# Fitting a helical minibinder to an IS150 helix-turn-helix protein

How do you grip a surface where charged and oily side chains sit side by side? This site mixes arginines, lysines and glutamates with leucines and isoleucine, and covering a nonpolar patch risks stripping water from a neighbouring charge. The target is the insertion element IS150 protein InsJ-like helix-turn-helix domain-containing protein from Aeromonas.

Target sequence: MTTNEKVARRKLSLLELAKELNNVSKACKLIGYSRQQFYEIRRNYQTYGAEGLLDKLPGCKGAHPNRVAPEIEQAILDYSLTRPTQGPLRVAQELALQGINVSAGGVRGVWQRHDLLSKHDRLLRLEKTHREQTIELNDEQIRLLERFSPRLAP

The binder has 94 residues and forms two helices.

Starting sequence: HKKKKKRKKYKKLLKKLQKELKRLKKENDKVLDEIDALEDKMDENKDSGDKELEEYLKEMLEYLEEKAEKYFEEMMETMDKMFEVMDKLEKLEQ

In silico complex, binder last:
């Protein structure tokens, strides 16, 4: 991490240069990131270096299947309600692009512990959370609930 | 003079890498869409009793997941190269 701190500082300066070249917004559009997501990847790279971006599938020591840090567990749960139809590999890859290092097995483990293994379960949880007014829904979430709501109830 | 020519070279390389990253993500998304569709098929057939079809679908899933992981690895390698080029551009700016 000390070497990574020096690399992270240089990468911050480099990203400021990319911003000056007017490429940050264009790069975000081209690869499908928000500006916030791009800065989170940059921040994780600045903190952890290449390890933070490439350690998407931790080894046996770092990623026991049933042992995920609480903040990572919450990120998986939040993302799963944002995109309830995506499978575990896709969730893992999209979270890795946000700088959250988790395997598809880790995603499935979190889902199992929270009764979210099936797409149906995740859509049910989204509908329950919305009804209780604990989250605001985006247009995609609303469309999914409207499409699948008859199948979820009776 | 040489410094300006190097800067132009690195900016051109950066644009090429950005284009490649976009291509890789698009290809990976196609594979991930195929995985989603395959998983729906597996759900439709899990109670059919056709064990040969079930094994075939599982083998196809494994193949597609390996393909998606390979594209993702290429995306990460491309991003790493982009950071290296940005670092070199920063050094040219002083």
């Amino acid at each position: 991490m000390t070497t990574n701190e020096k690399v992270a500082r240089r990468k911050l300066s480099l990203l400021e240069l990319a911003k000056e070249l007017n490429n940050v917004s264009k790069a975000c559009k081209l690869i499908g990131y928000s500006r916030q997501q791009f800065y989170e990847i940059r921040r994780n790279y600045q903190t952890y270096g290449a390890e933070g971006l490439l350690d998407k599938l931790p080894g046996c020591k770092g990623a026991h299947p049933n042992r995920v840090a609480p903040e990572i567990e919450q990120a998986i749960l939040d993302y799963s309600l944002t995109r309830p139809t995506q499978g575990p590999l896709r969730v893992a890859q999209e979270l890795a692009l946000q700088g959250i290092n988790v395997s598809a097995g880790g995603v499935r483990g979190v889902w199992q512990r929270h009764d979210l293994l099936s797409k149906h379960d995740r859509l049910l949880r989204l509908e329950k959370t919305h009804r209780e007014q604990t989250i605001e829904l985006n247009d995609e979430q609303i469309r999914l609930l409207e499409r699948f709501s008859p199948r979820l109830a009776p | 003079h040489k410094k300006k020519k190097k800067r132009k070279k690195y900016k051109k390389l950066l644009k090429k890498l950005q284009k490649e990253l976009k291509r890789l993500k698009k290809e990976n998304d196609k594979v991930l869409d195929e995985i989603d569709a395959l998983e729906d098929k597996m759900d439709e057939n899990k109670d059919s009793g056709d064990k040969e079809l079930e094994e075939y679908l599982k083998e196809m899933l494994e193949y597609l997941e390996e393909k998606a992981e390979k594209y993702f690895e290429e995306m990460m390698e491309t991003m790493d190269k982009m950071f290296e080029v940005m670092d070199k551009l920063e050094k040219l700016e002083q």

All structures and outcomes here are computed by a prediction model, so real binding may differ. Each variant is built on and compared with the best design so far, called the baseline.

## 1. What happens when four positions change across both helices?

The binder's edits are lysine 22 to valine, glutamate 69 to leucine, phenylalanine 72 to leucine and methionine 76 to tryptophan.

Result: Computed binding goes down sharply. In the baseline, Lys22 rests on target Leu30, Glu69 on target Leu89, and Phe72 on target Gln93, Ala96 and Leu97, while Met76 only grazes that last leucine. The variant cannot be placed reliably, and no single edit can be blamed.

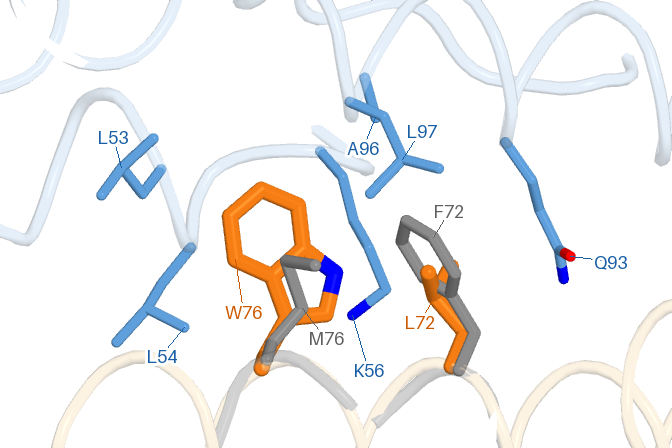
Methionine 76 to tryptophan and phenylalanine 72 to leucine, overlaid on the baseline pose near target Leu53, Gln93 and Leu97, with old side chains gray, new ones orange and target residues blue. Each close-up shows one of several predicted models, with close polar atoms joined by dashes; the description keeps to bonds found in a majority of the models.

## 2. What does glutamate 73 to phenylalanine do?

Result: This edit is predicted to impair binding. Binder Glu73 has no stable partner, whereas the ring reaches target Ala50 and Leu54. The binder shifts and forms other contacts, but loses the salt bridge from Lys25 to target Glu94 and the packing of Met75 against target Leu97. The rearrangement may cost more than it gains.

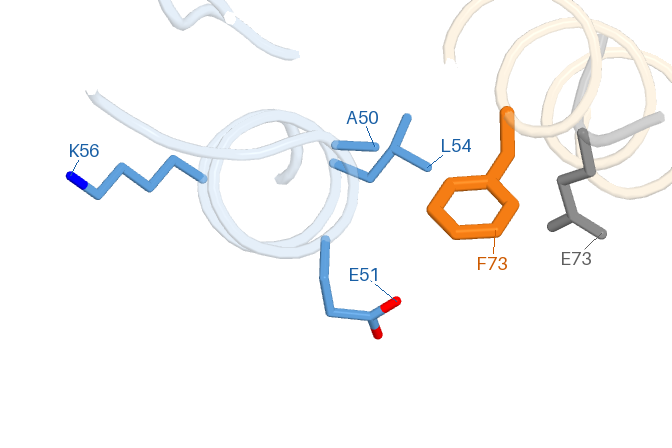
Glutamate 73 to phenylalanine, near target Ala50 and Leu54.

## 3. How does aspartate 29 to histidine fare?

Result: The change is predicted to be neutral. Binder Asp29 pairs with target Arg90 but also lies near the negative target Glu94. Histidine only brushes the arginine, and the binder sits differently. Losing an attraction and a repulsion together may roughly cancel out.

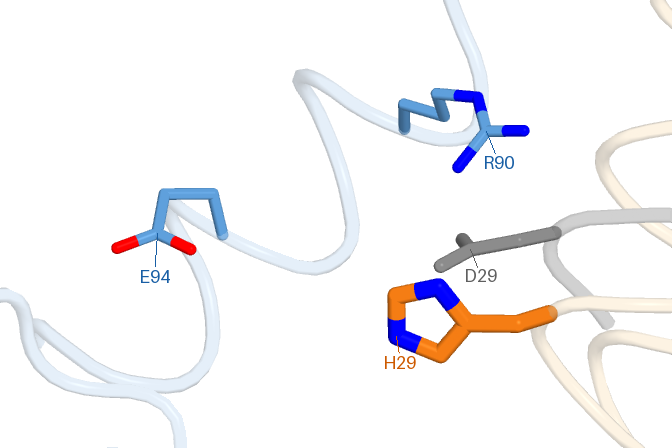
Aspartate 29 to histidine, with target Arg90 and Glu94.

## 4. What follows from phenylalanine 72 to glutamine?

Result: The swap is expected to reduce affinity. Glutamine keeps contact with target Gln93 and hydrogen bonds to its backbone, but gives up target Ala96 and Leu97 as the binder shifts. A polar bond seems a poor substitute for covering this nonpolar patch.

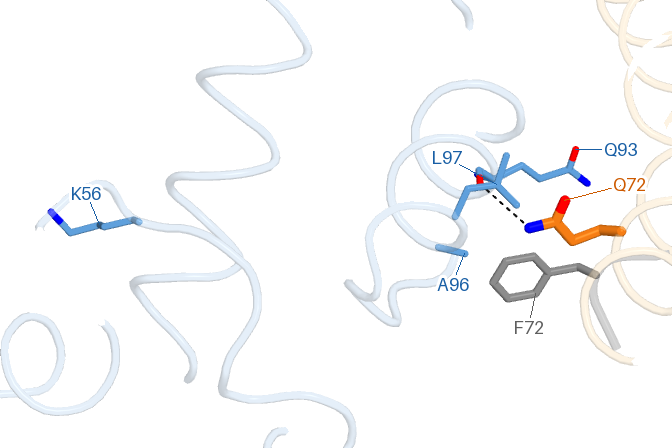
Phenylalanine 72 to glutamine, beside target Gln93, Ala96 and Leu97.

## 5. What about leucine 32 to tyrosine?

Result: It is predicted to be strongly deleterious. Binder Leu32 lies against target Arg90, whose side chain has a hydrocarbon stem beneath its charged tip. The larger ring may fit poorly here, although there is no dependable model of the complex to show why.

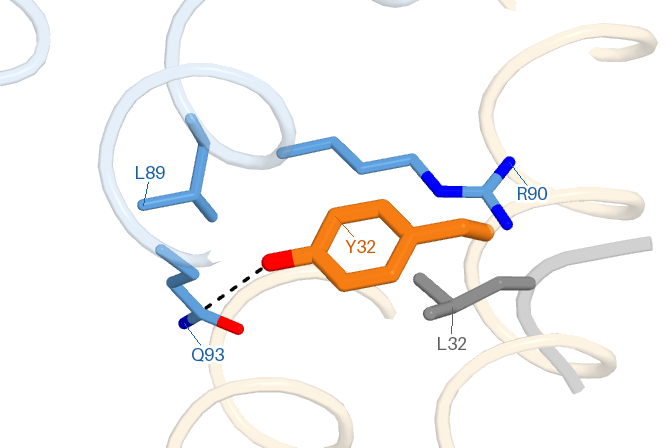
Leucine 32 to tyrosine, near target Leu89, Arg90 and Gln93.

## 6. What does glutamine 18 to valine change?

Result: Computed binding goes up, and this variant becomes the baseline. Gln18 hardly reaches target Ala27, while valine settles against target Leu21 and Lys26. The binder shifts, bringing its Leu14, Leu21 and Met79 onto target Glu20, Leu30 and Leu97, respectively. A compact nonpolar side chain may help the surrounding surfaces meet.

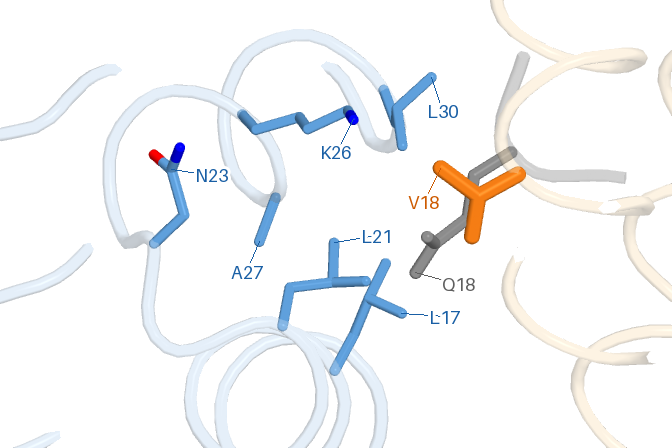
Glutamine 18 to valine, among target Leu21, Lys26, Ala27 and Leu30.

## 7. How do edits at 11, 25, 72 and 89 combine?

This variant changes lysine 11 to phenylalanine, lysine 25 to arginine, phenylalanine 72 to alanine and leucine 89 to valine.

Result: Together they are predicted to impair binding. Arg25 adds hydrogen bonds to the backbone of target Lys29 and Leu30, and Phe11 meets target Glu20, but Ala72 cannot reach target Ala96 or Leu97. That loss echoes variant 4 and is a plausible, though unisolated, cause.

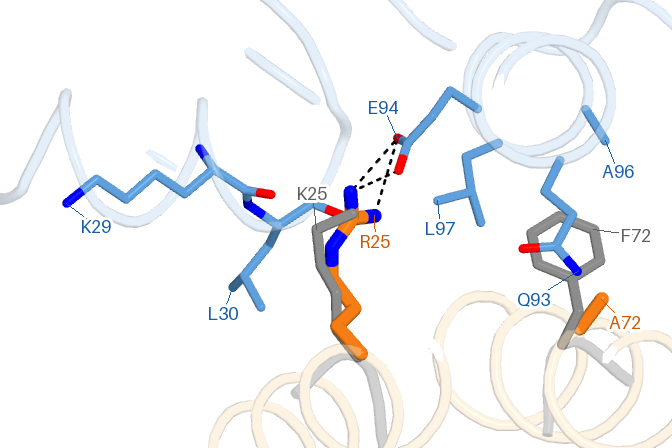
Lysine 25 to arginine and phenylalanine 72 to alanine, with target Lys29, Leu30, Glu94 and Leu97.

## 8. Does alanine 68 to serine matter?

Result: Computed binding stays about level. Alanine skims target Leu89 and Gln93, and serine adds a hydrogen bond to the latter. The new bond may merely replace those the hydroxyl would make with water.

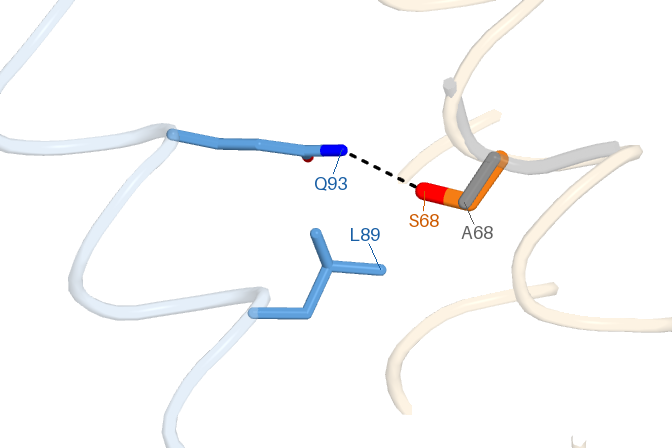
Alanine 68 to serine, beside target Leu89 and Gln93.

## 9. What comes of editing 22, 36, 83 and 90?

The edits are lysine 22 to glutamate, aspartate 36 to glutamate, phenylalanine 83 to tryptophan and glutamate 90 to arginine.

Result: This set is expected to enhance affinity, and all four edits enter the baseline. Binder Glu22 forms a salt bridge with target Lys26, where lysine only grazed target Leu30. Binder Arg90 turns a repulsion from target Glu16 into an attraction.

The longer Glu36 keeps the bridge to target Arg90 while reaching the target loop at Gln86 and Gly87, hydrogen bonding to the glycine backbone. Trp83 retains target Ser13 and Ile31 but loses Arg10. Better charge matching and reach probably contribute, though their shares cannot be separated.

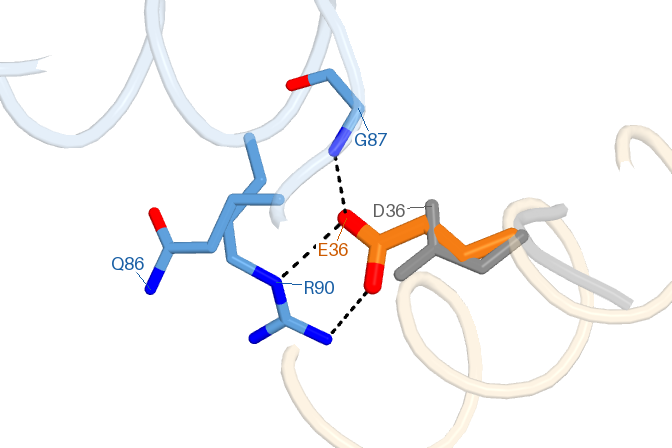
Aspartate 36 to glutamate, with target Gln86, Gly87 and Arg90.

## 10. What do valine 18 to threonine and glutamate 36 to aspartate do?

Result: The pair is predicted to be deleterious. Threonine resembles valine in shape but is more polar, and packing against target Leu21, Lys26 and Leu30 fades. Asp36 still pairs with target Arg90 but no longer reaches the loop. Either loss could matter, as could the salt bridges lost by binder Lys25 and Asp29.

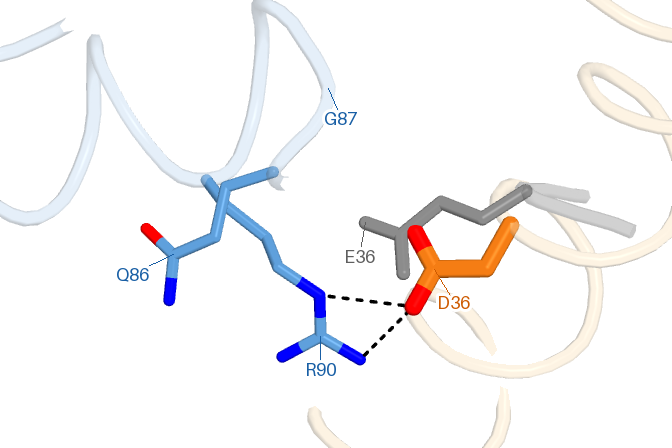
Glutamate 36 to aspartate, with target Gln86, Gly87 and Arg90.

## 11. What is the effect of aspartate 80 to glutamate?

Result: Expected affinity is essentially unchanged. Neither side chain holds a lasting contact with the target in this comparison, and the charge is the same, which may explain the indifference.

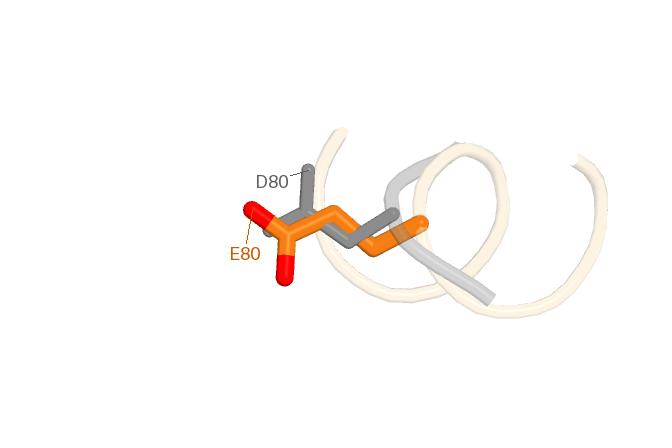
Aspartate 80 to glutamate, with no target residue near enough to draw.

## 12. How does the binder respond to edits at 14, 25, 32 and 72?

The changes are leucine 14 to asparagine, lysine 25 to tyrosine, leucine 32 to tryptophan and phenylalanine 72 to tyrosine.

Result: They are predicted to impair binding severely. All four original residues touch the target, including Leu14 at target Glu20 and Lys25 at target Lys29 and Glu94. No trustworthy arrangement emerges for the variant. The ring at position 32 recalls variant 5, but any of the edits could contribute.

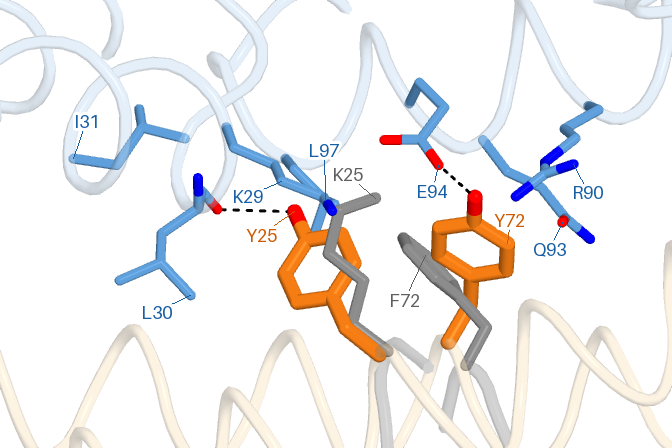
Phenylalanine 72 to tyrosine and lysine 25 to tyrosine, near target Lys29, Gln93, Glu94 and Leu97.

## 13. What if 18, 32, 39 and 72 change together?

Here the edits are valine 18 to methionine, leucine 32 to tyrosine, glutamate 39 to methionine and phenylalanine 72 to glutamine.

Result: Computed binding drops steeply. Met18 trades target Lys26 for Leu17, Tyr32 hydrogen bonds to target Gln93 but leaves Leu89, Met39 finds no partner, and Gln72 loses target Ala96. The edits at 32 and 72 were each unfavorable alone, making them likely contributors.

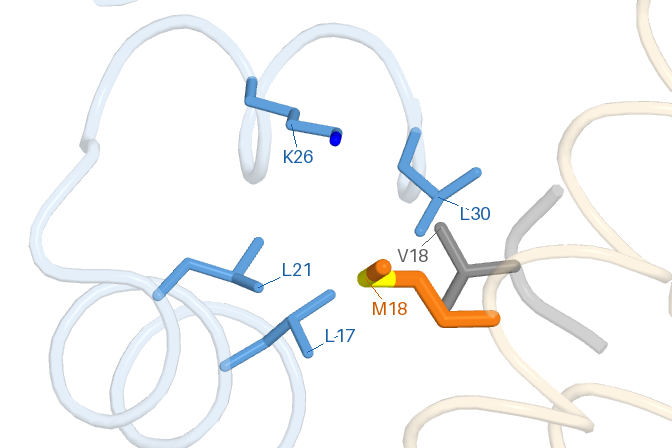
Valine 18 to methionine, among target Leu17, Leu21, Lys26 and Leu30.

## 14. What about tryptophan 83 to aspartate with aspartate 87 to glutamate?

Result: The pair is predicted to improve binding, and both edits join the baseline. Trp83 lies against target Ser13 and Ile31, whereas Asp83 nestles against target Arg9 and Arg10, forming a salt bridge with Arg10 and a hydrogen bond with Ser13. Glu87 pairs with target Arg9, where Asp87 had no steady partner.

Acids appear to suit this arginine pair, although neither edit is tested alone. The predicted gain comes despite losses elsewhere, including the bridge from binder Lys25 to target Glu94.

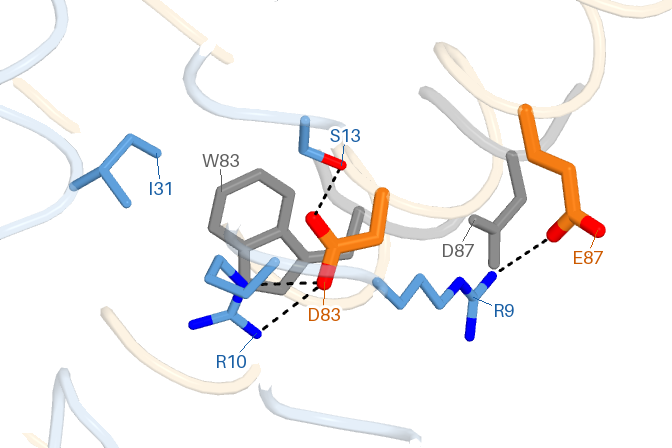
Tryptophan 83 to aspartate and aspartate 87 to glutamate, with target Arg9, Arg10, Ser13 and Ile31.

## 15. How does glutamate 39 to tyrosine compare?

Result: This edit is predicted to be neutral. Binder position 39 exchanges a salt bridge with target Arg108 for ring packing against target Pro88. The two interactions may be of similar worth.

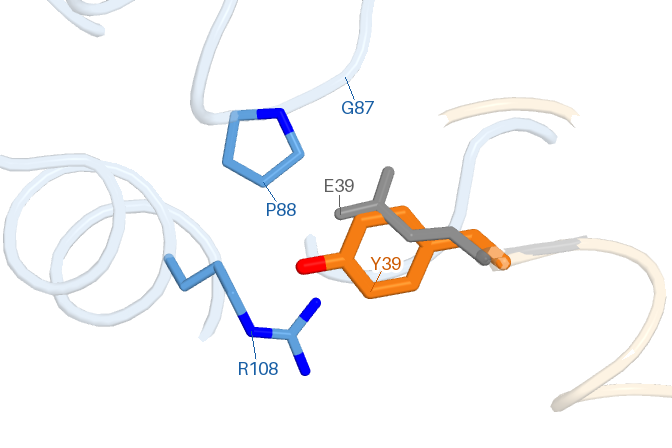
Glutamate 39 to tyrosine, near target Pro88 and Arg108.

## 16. What do lysine 11 to arginine and methionine 79 to glutamine do?

Result: They are expected to reduce affinity. Arg11 keeps the salt bridge to target Glu20 but loses the packing there. Gln79 hydrogen bonds to target Arg10 and the Leu30 backbone, yet gives up methionine's contacts with target Ile31 and Leu97. Lost packing at either position may outweigh the new bonds.

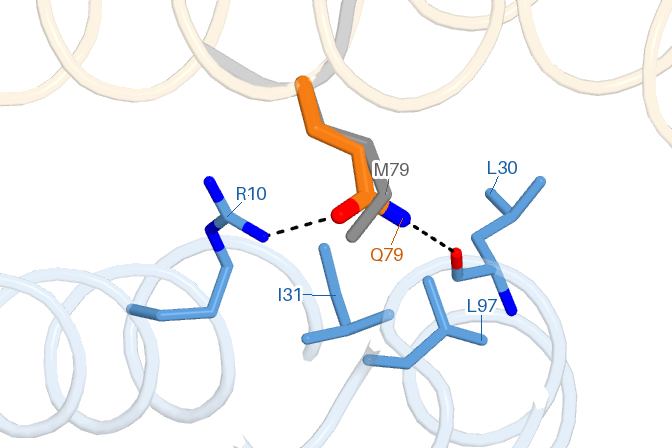
Methionine 79 to glutamine, among target Arg10, Leu30, Ile31 and Leu97.

## 17. What if lysine 3 to arginine accompanies glutamate 39 to tyrosine?

Result: Computed binding holds about steady. Neither residue at binder position 3 engages the target, and Tyr39 again trades target Arg108 for Pro88. The baseline is retained.

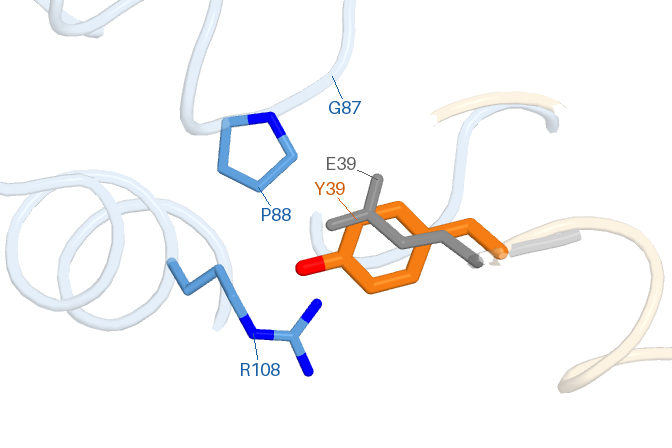
Glutamate 39 to tyrosine, with target Gly87, Pro88 and Arg108.

## What this target wants from a binder

The best design is variant 14, predicted to bind far better than the start. It carries glutamine 18 to valine, lysine 22 to glutamate, aspartate 36 to glutamate, phenylalanine 83 to aspartate, aspartate 87 to glutamate and glutamate 90 to arginine.

Final sequence: HKKKKKRKKYKKLLKKLVKELERLKKENDKVLDEIEALEDKMDENKDSGDKELEEYLKEMLEYLEEKAEKYFEEMMETMDKMDEVMEKLRKLEQ

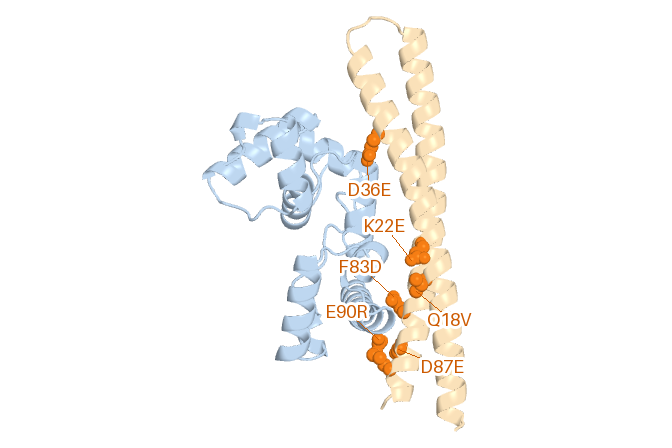
The final complex, with the target pale blue, the binder pale orange and side chains that differ from the start as orange spheres.

The predictions favor acids facing the target's positive charges. Binder Asp29, Asp33 and Glu36 surround target Arg90, with Glu36 long enough to reach the adjacent loop. Binder Glu22 meets target Lys26, while Asp80, Asp83 and Glu87 engage target Arg9 and Arg10. Conversely, binder Lys11 and Arg90 face target Glu20 and Glu16. The favorable charge edits came in groups, so the pattern is better supported than any single pairing.

They also favor nonpolar packing of the appropriate size: binder Leu32 against target Leu89 and Arg90, Phe72 over target Ala96 and Leu97, and probably Met79 against target Ile31 and Leu97. Valine is preferred to glutamine at binder position 18, although its direct contacts fade in the final model. Binder positions 29, 39 and 68 tolerate the single edits tried.

The predictions argue against large aromatics at binder position 32, a phenylalanine at 73, and small or polar replacements for Phe72. On this surface, an added hydrogen bond is not expected to make up for lost nonpolar packing.